# Mutating a nanobody against a DUF1980 domain-containing protein

The starting design is a 126-residue nanobody that sits with all three CDRs, and a little framework, against a DUF1980 domain-containing protein from Anaeromicropila herbilytica. Every complex here is a computed model, and every binding outcome a prediction rather than a measurement.

Target sequence: MDSATAESNSVEEEEQSTEEQSALEGLDKNKKTIKVSDDNFYEWLDELYSNTSKYEGYQIQMKGFVYKDSTVMKKNEFALARMLMSCCVADLVPCGPLCTYDKAIDLKKDHWIIITGILHKGEYEGEVEPQIEIKSIKNAMKPKDEYIYPSGY

Starting nanobody: QVQLVESGGGLVQAGGSLRLSCAASGRFFIPPAMGWFRQAPGKEREIVGAIPALSDSTYYADSVRGRVTISRDYAQNTVYLQMNSLKPEDTAVYYCAADRNGLSVIPVTESEYHYWGQGTQVTVSS

Co-folded model of the target and the binder:
Amino acid sequence: MDSATAESNSVEEEEQSTEEQSALEGLDKNKKTIKVSDDNFYEWLDELYSNTSKYEGYQIQMKGFVYKDSTVMKKNEFALARMLMSCCVADLVPCGPLCTYDKAIDLKKDHWIIITGILHKGEYEGEVEPQIEIKSIKNAMKPKDEYIYPSGY
Amino acid sequence: QVQLVESGGGLVQAGGSLRLSCAASGRFFIPPAMGWFRQAPGKEREIVGAIPALSDSTYYADSVRGRVTISRDYAQNTVYLQMNSLKPEDTAVYYCAADRNGLSVIPVTESEYHYWGQGTQVTVSS
């Protein structure tokens, strides 16, 4: 009877809740789903790359454009990307997770889409990365603020 | 097949300057964190400085602080190390390294970096 009664009251939960909620908007641990918004695309990229194993098997929904580069991607691959704006327009870089999709060759590069897929812990040249197995795709409109920006600014 | 290629090394007189480049190729769907390391003869490899994946914060080791600057061209996936006021003790093989994990933290230890270049020799003569 017991020690658990006194400590469950109020003190420690506040710090954990605040950190998780501020960093992980769109996460539903019970349903194992993630819905990425236009406003937190960058933060979710950071979380997925930093904690890839944590989200194995989660369903994720994201909006971005189709990025293809045949020098580094297979025909059944594309990246769901947004442009990182670090300093000025001349410095735009596409960023986003690798996606696998049997019909990827039919996707038009630079078109905006919303994907729904399953997150997997992937590996490229010995380095872990998040990869998304596509389940469905629908067309989307380019958001008003299409860029992502480095965090901490 | 990620590859890092350093360039710009060479022989320079004490007090001089040198700019090293590191071009990264291969599959990076997010710009990697980049670091510069050096290894002098008979010594262990040590960090010179680093720049994180998606931030403009830079780290410099105390031994070079104030004499080096790291800059980055995101579009070319290239990082530069500008070294000024060079001293004979700066003589070393300089290595570029990259890491794709931990985007919000500057990796400062050798073991945090997965990809490595083959190095470029810098020799500072009196």

Numbering is sequential along each chain and follows no antibody scheme. CDR1 covers a largely hydrophobic patch, with F29 against target M73, A79 and L98, I30 against target L45 and Y49, and P31 against target C95. Binder R27 and R100 form salt bridges to target E129, in an acidic stretch that also meets the nanobody's N-terminus, H114 and Y115. From CDR2, L54 rests on target Y42 and L84.

Each mutation is made in the current lead, the best design so far, which is initially this one.

## I30W

Tryptophan replaces I30, the CDR1 residue lying against target L45 and Y49. The I30W variant is predicted to bind worse, so isoleucine stays.

The model cannot place this nanobody reliably, leaving no new contacts to inspect. The indole may simply be too large for the space isoleucine occupies.

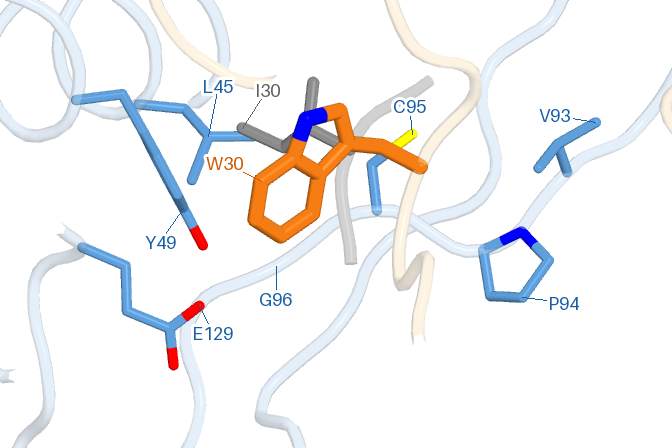
I30W, with the old side chain in gray, the new one in orange and target residues, including L45, Y49 and C95, in blue. Here and below, any dashes link polar atoms that lie close in one sampled model; a bond that most other predictions lack is treated as absent in the text.

## R27N

In CDR1, R27 lies along target V72 and Y124 and pairs with target E129. Under R27N, the interface is predicted to become weaker, and arginine is retained.

No dependable binding geometry emerges. Asparagine is short and neutral, so it probably gives up both the salt bridge and the packing that arginine's long stem provides.

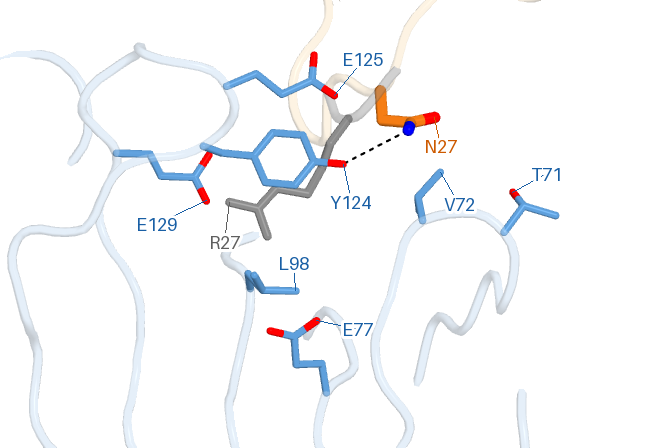
R27N among target residues including V72, Y124 and E129.

## N101K

This design puts lysine at CDR3 position 101, where asparagine only grazes target Y49, E127 and V128. The prediction is a tighter binder than the current lead, and N101K is carried forward.

Lysine itself makes only glancing contact with target Y49 and E127. Elsewhere, the binder's L54 backbone gains a hydrogen bond to target Y42, binder Y74 trades target V93 for P150, and binder A75 meets target D91. A positive charge near the acidic stretch may help, although no new salt bridge appears.

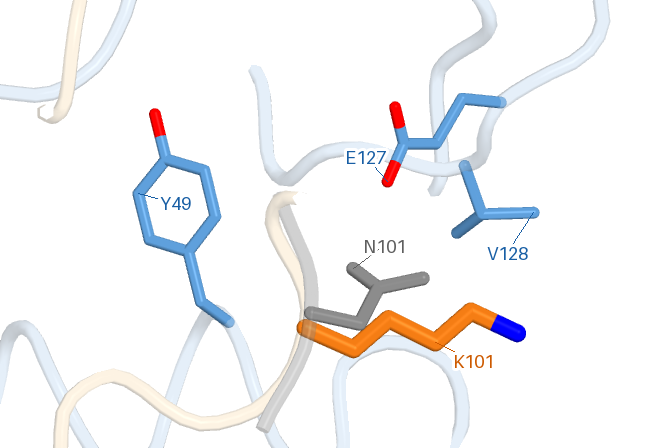
N101K beside target Y49, E127 and V128.

## P31R

Arginine takes the place of P31, which rests on target C95 from CDR1. For the P31R variant, predicted binding is far worse, and the mutation is dropped.

The modelled complex is too uncertain to interpret. A long, charged side chain is plausibly hard to house on this nonpolar surface, and the loop also loses proline's backbone restraint.

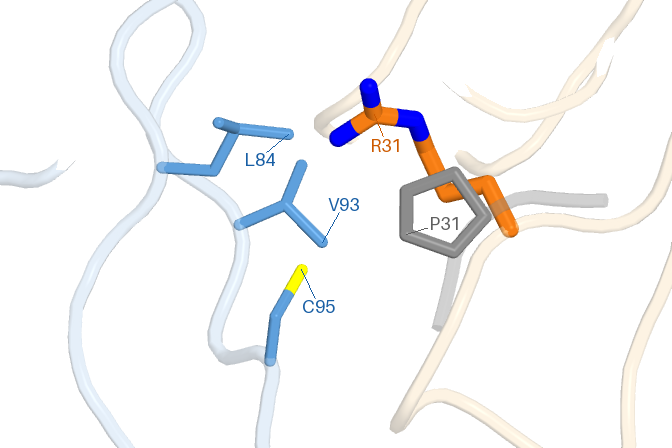
P31R with target L84, V93 and C95.

## G102L

G102 in CDR3 skims target D46, Y49 and S50, and here it becomes leucine. Under G102L, the interface is expected to weaken, so the lead keeps glycine.

Leucine does pack against target L45, D46 and Y49, and its backbone hydrogen-bonds to target S50. However, the binder loses the R27 salt bridge to target E129, along with hydrogen bonds from its Q1 to target E125 and its Y115 to target E127. Accommodating the bulk seems to loosen the hold on the acidic stretch.

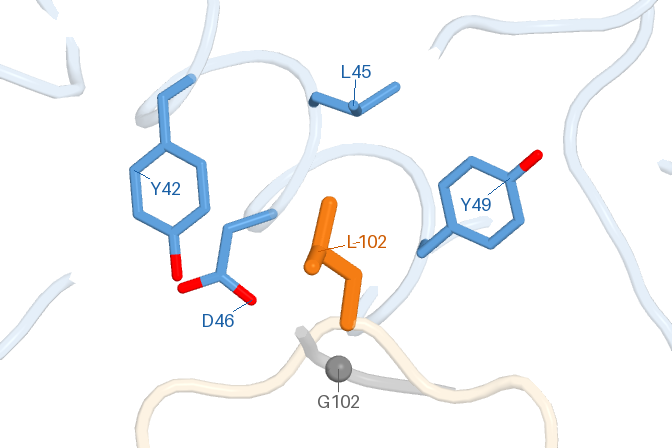
G102L near target Y42, L45, D46 and Y49, with the old binder superimposed on the new pose.

## Y115E

At the end of CDR3, Y115 donates a hydrogen bond to target E127, and this design substitutes glutamate. The binder is predicted to be far looser than the current lead, so tyrosine stays.

There is no trustworthy pose, but the likely problem is electrostatic: a hydrogen-bond donor becomes a carboxylate facing target E127, with target E125 nearby.

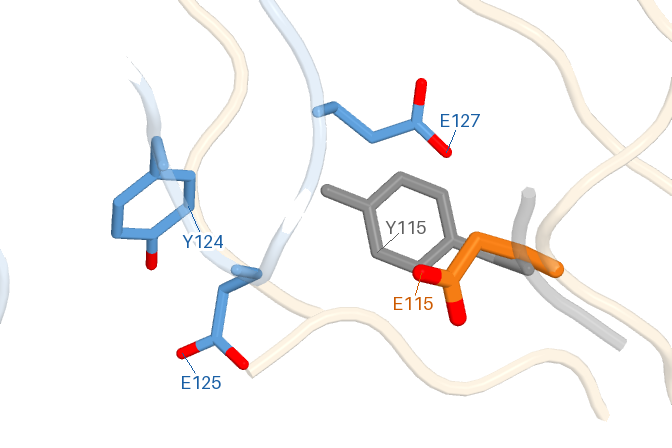
Y115E with target Y124, E125 and E127.

## F29K

Lysine replaces F29 of CDR1, which in the current lead contacts target M73 and L98 and shares a main-chain hydrogen bond with target G96. The F29K variant is predicted to bind far worse and is set aside.

The nanobody finds no convincing placement. Burying a charged amine among these nonpolar side chains would presumably cost more in lost hydration than the site can repay.

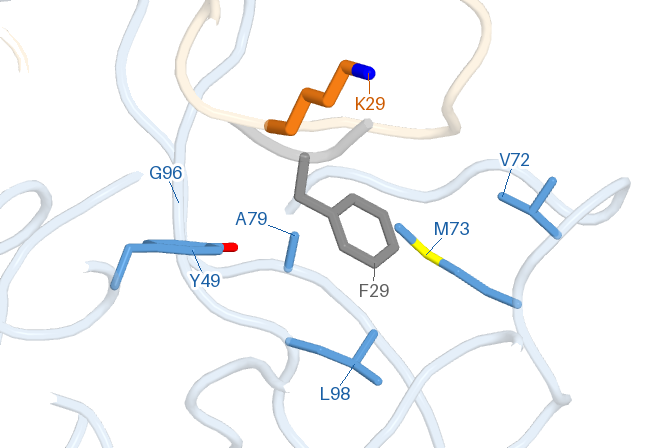
F29K among target residues including M73, A79, G96 and L98.

## P31L

Binder P31, the CDR1 contact with target C95, now becomes leucine. Under P31L, the modelled interface becomes weaker, and proline remains.

Leucine leans on target L84 instead of C95. Some packing appears elsewhere, but binder Y74 leaves target L84 and P150, and binder L54 loses its hydrogen bond to target Y42. Together with the arginine result, this suggests that the position suits proline's compact, rigid ring, and that hydrophobicity alone is not enough.

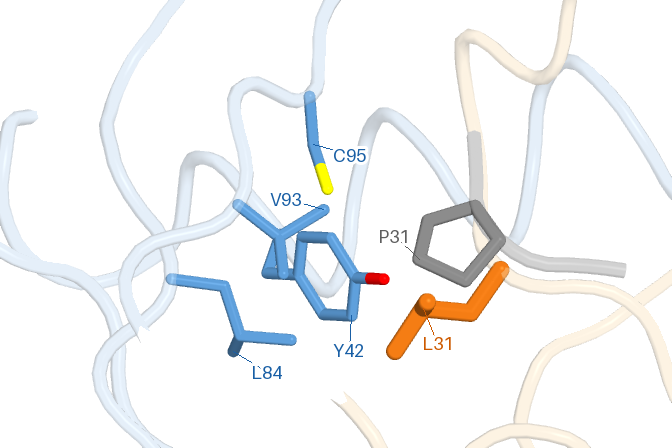
P31L with target Y42, L84, V93 and C95.

## L103V

Valine shortens L103 in CDR3, which lies against target L45 and D46 and hydrogen-bonds to D46 through its backbone. The prediction puts this binder on par with the current lead, which is unchanged.

Valine keeps the hydrogen bond and loses the packing, while small gains appear elsewhere, including a bond from the binder's G102 backbone to target S50. Leucine's packing therefore looks dispensable, or easily compensated.

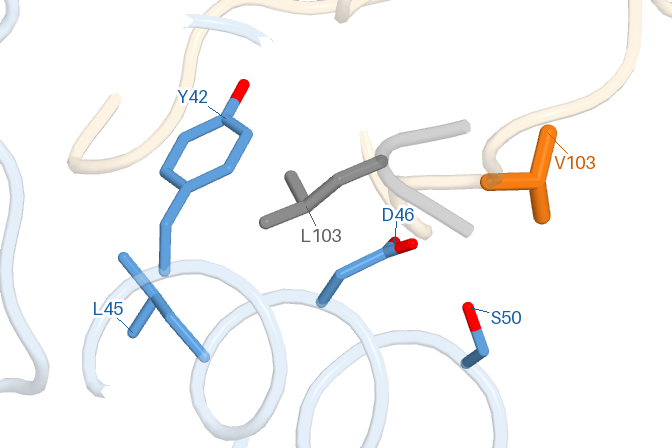
L103V with target Y42, L45, D46 and S50.

## S55V

S55 in CDR2, at the fringe of target P150, S151 and Y153, becomes valine. For the S55V variant, predicted binding is about the same, and serine is kept.

Valine makes no persistent target contact. Binder L103 picks up target Y42, while binder Q1 and L54 lose hydrogen bonds and Y74 loses some packing, with no evident net effect.

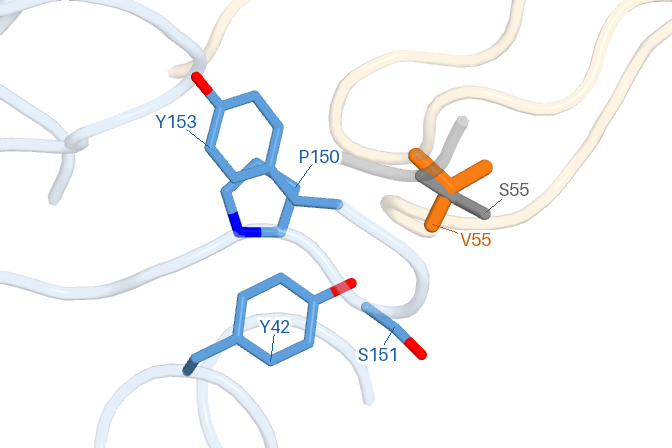
S55V near target Y42, P150, S151 and Y153.

## F29L

This design puts leucine at CDR1 position 29, where phenylalanine meets target M73 and L98 and bonds to target G96 through the main chain. Under F29L, the interface is predicted to become stronger, and the mutation joins N101K in the lead.

Leucine preserves the G96 bond and the L98 contact, and engages target Y67 and A79 in place of M73. Binder R27 also reaches target L98, and binder P31 target L84, though the L54 bond to target Y42 and the Y74 contact with target P150 go. Given the lysine result, the site appears to need a nonpolar group, with branched leucine fitting better than a flat ring.

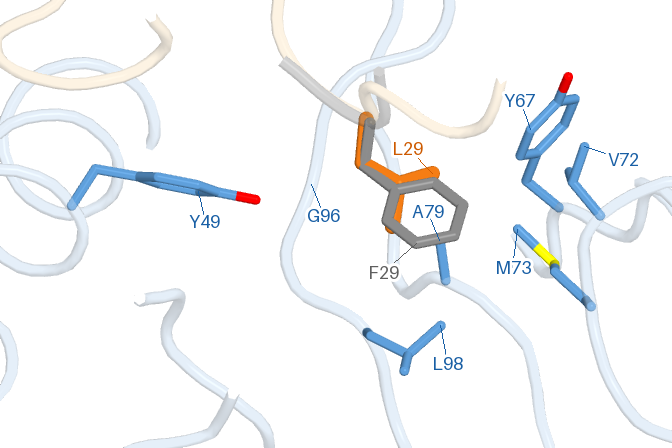
F29L among target residues including Y67, M73, A79, G96 and L98.

## F28L

The neighbouring CDR1 residue, F28, only brushes target Y49, and it too is changed to leucine. Predicted binding is level with the current lead, so F28 stays.

Leucine is just as peripheral, although binder R27 adds a contact with target M73. The same substitution probably matters less here than at position 29 because this side chain hardly engages the target.

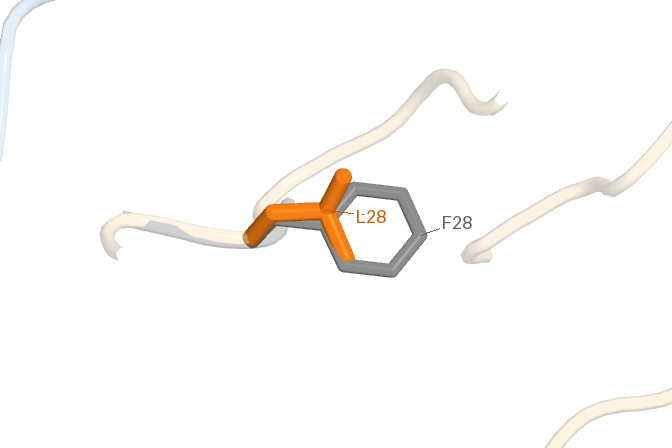
F28L, with no target residue near enough to be drawn.

## G102S

Serine replaces G102, the CDR3 glycine lightly touching target D46 and S50. The G102S variant is predicted to bind about as well as the lead and is not adopted.

Serine hydrogen-bonds to target D46, and the backbones of binder K101 and R27 gain bonds to target S50 and Y124, respectively, while binder V2 loses its bond to target E125. A small side chain seems tolerable where leucine is not, but extra hydrogen bonds may merely replace bonds to water.

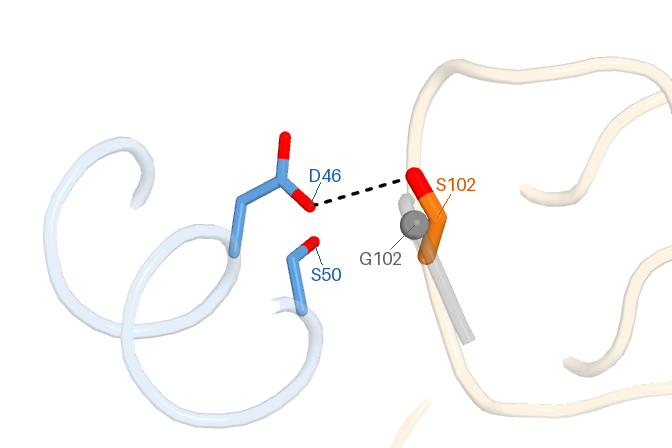
G102S beside target D46 and S50.

## T109E

T109 in CDR3 has no lasting contact with the target, and here it becomes glutamate. Under T109E, the interface is expected to be neither stronger nor weaker, and threonine is retained.

Glutamate also stays clear of the target. Unlike the charge introduced at position 115, this one probably sits too far from the acidic surface to matter.

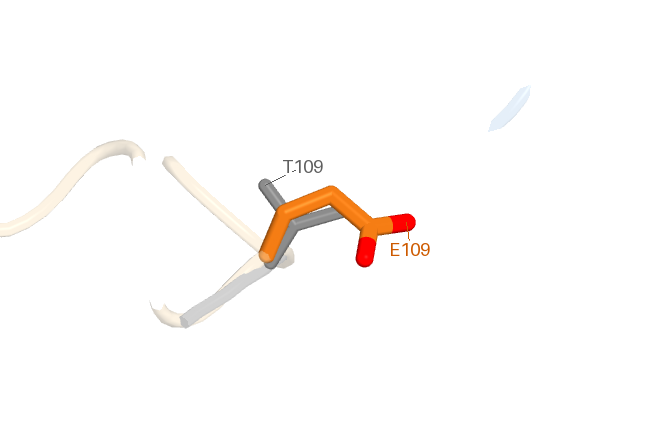
T109E, with the old binder superimposed on the new pose and no target residue close enough to show.

## L103N

Asparagine replaces L103 in CDR3, which now contacts target Y42, L45 and D46 and has a backbone hydrogen bond to D46. This binder is predicted to be tighter than the current lead, so L103N is added to N101K and F29L.

The packing disappears, and the N103 backbone bonds to both target D46 and S50. CDR2 adjusts too: L54 regains its bond to target Y42 and exchanges target L84 for D46, while S55 bonds to target S151. Since valine also sheds the packing without benefit, the gain may reflect asparagine's polarity or its backbone preferences letting the loops settle differently.

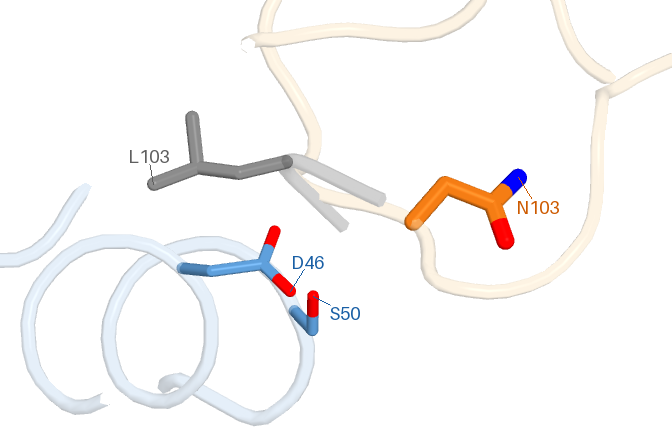
L103N with target D46 and S50, the old binder overlaid on the new pose.

## S104V

S104 in CDR3, in marginal contact with target D46, becomes valine. For the S104V variant, predicted binding is worse, and serine stays.

Valine touches target D46 just as lightly, so the contacts do not explain the loss.

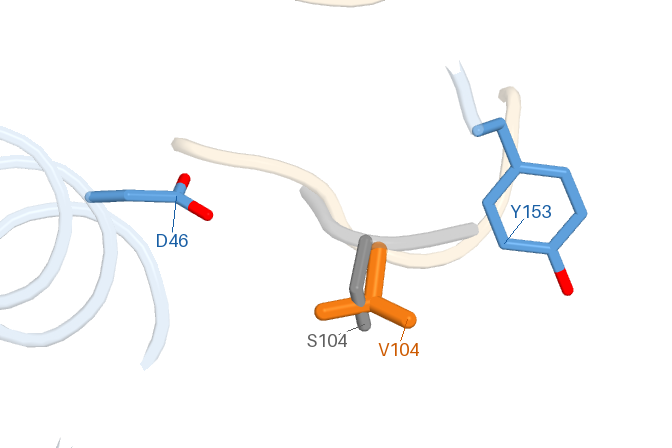
S104V near target D46 and Y153.

## F29L+N101K+L103N

The best design overall is F29L+N101K+L103N. It is predicted to bind far better than the starting nanobody, and its interface is modelled with confidence.

Final nanobody: QVQLVESGGGLVQAGGSLRLSCAASGRFLIPPAMGWFRQAPGKEREIVGAIPALSDSTYYADSVRGRVTISRDYAQNTVYLQMNSLKPEDTAVYYCAADRKGNSVIPVTESEYHYWGQGTQVTVSS

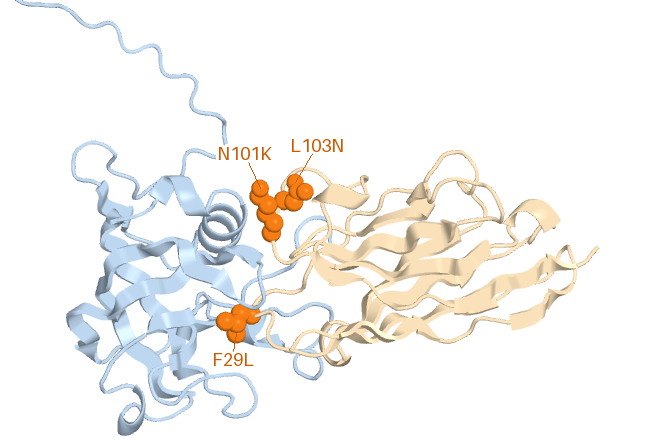
The whole F29L+N101K+L103N complex, with the target in pale blue, the binder in pale orange and the mutated side chains as orange spheres.

## What this target wants from a binder

On the target's hydrophobic patch, the predictions favor modestly sized nonpolar residues in CDR1: L29 against target Y67, A79 and L98, I30 against target L45 and Y49, and P31 against target L84 and C95. They strongly disfavor positive charge at binder positions 29 and 31, and also penalize extra bulk at 30 and 31.

Along the target's acidic stretch from E125 to E129, they favor cations and hydrogen-bond donors, namely binder R27, K101 and Y115. Binder R100 forms salt bridges there too, though its contribution is untested. Removing the arginine at 27 is disfavored, and an acid at 115 much more so.

Near target D46 and S50, the predictions favor a small or polar CDR3 segment whose backbone can hydrogen-bond: glycine or serine at 102, asparagine at 103 and serine at 104. Leucine at 102 and valine at 104 are best avoided. CDR2 completes the modelled interface at target Y42 and S151, largely through its backbone, while the substitutions tried at binder positions 28, 55 and 109 make little predicted difference.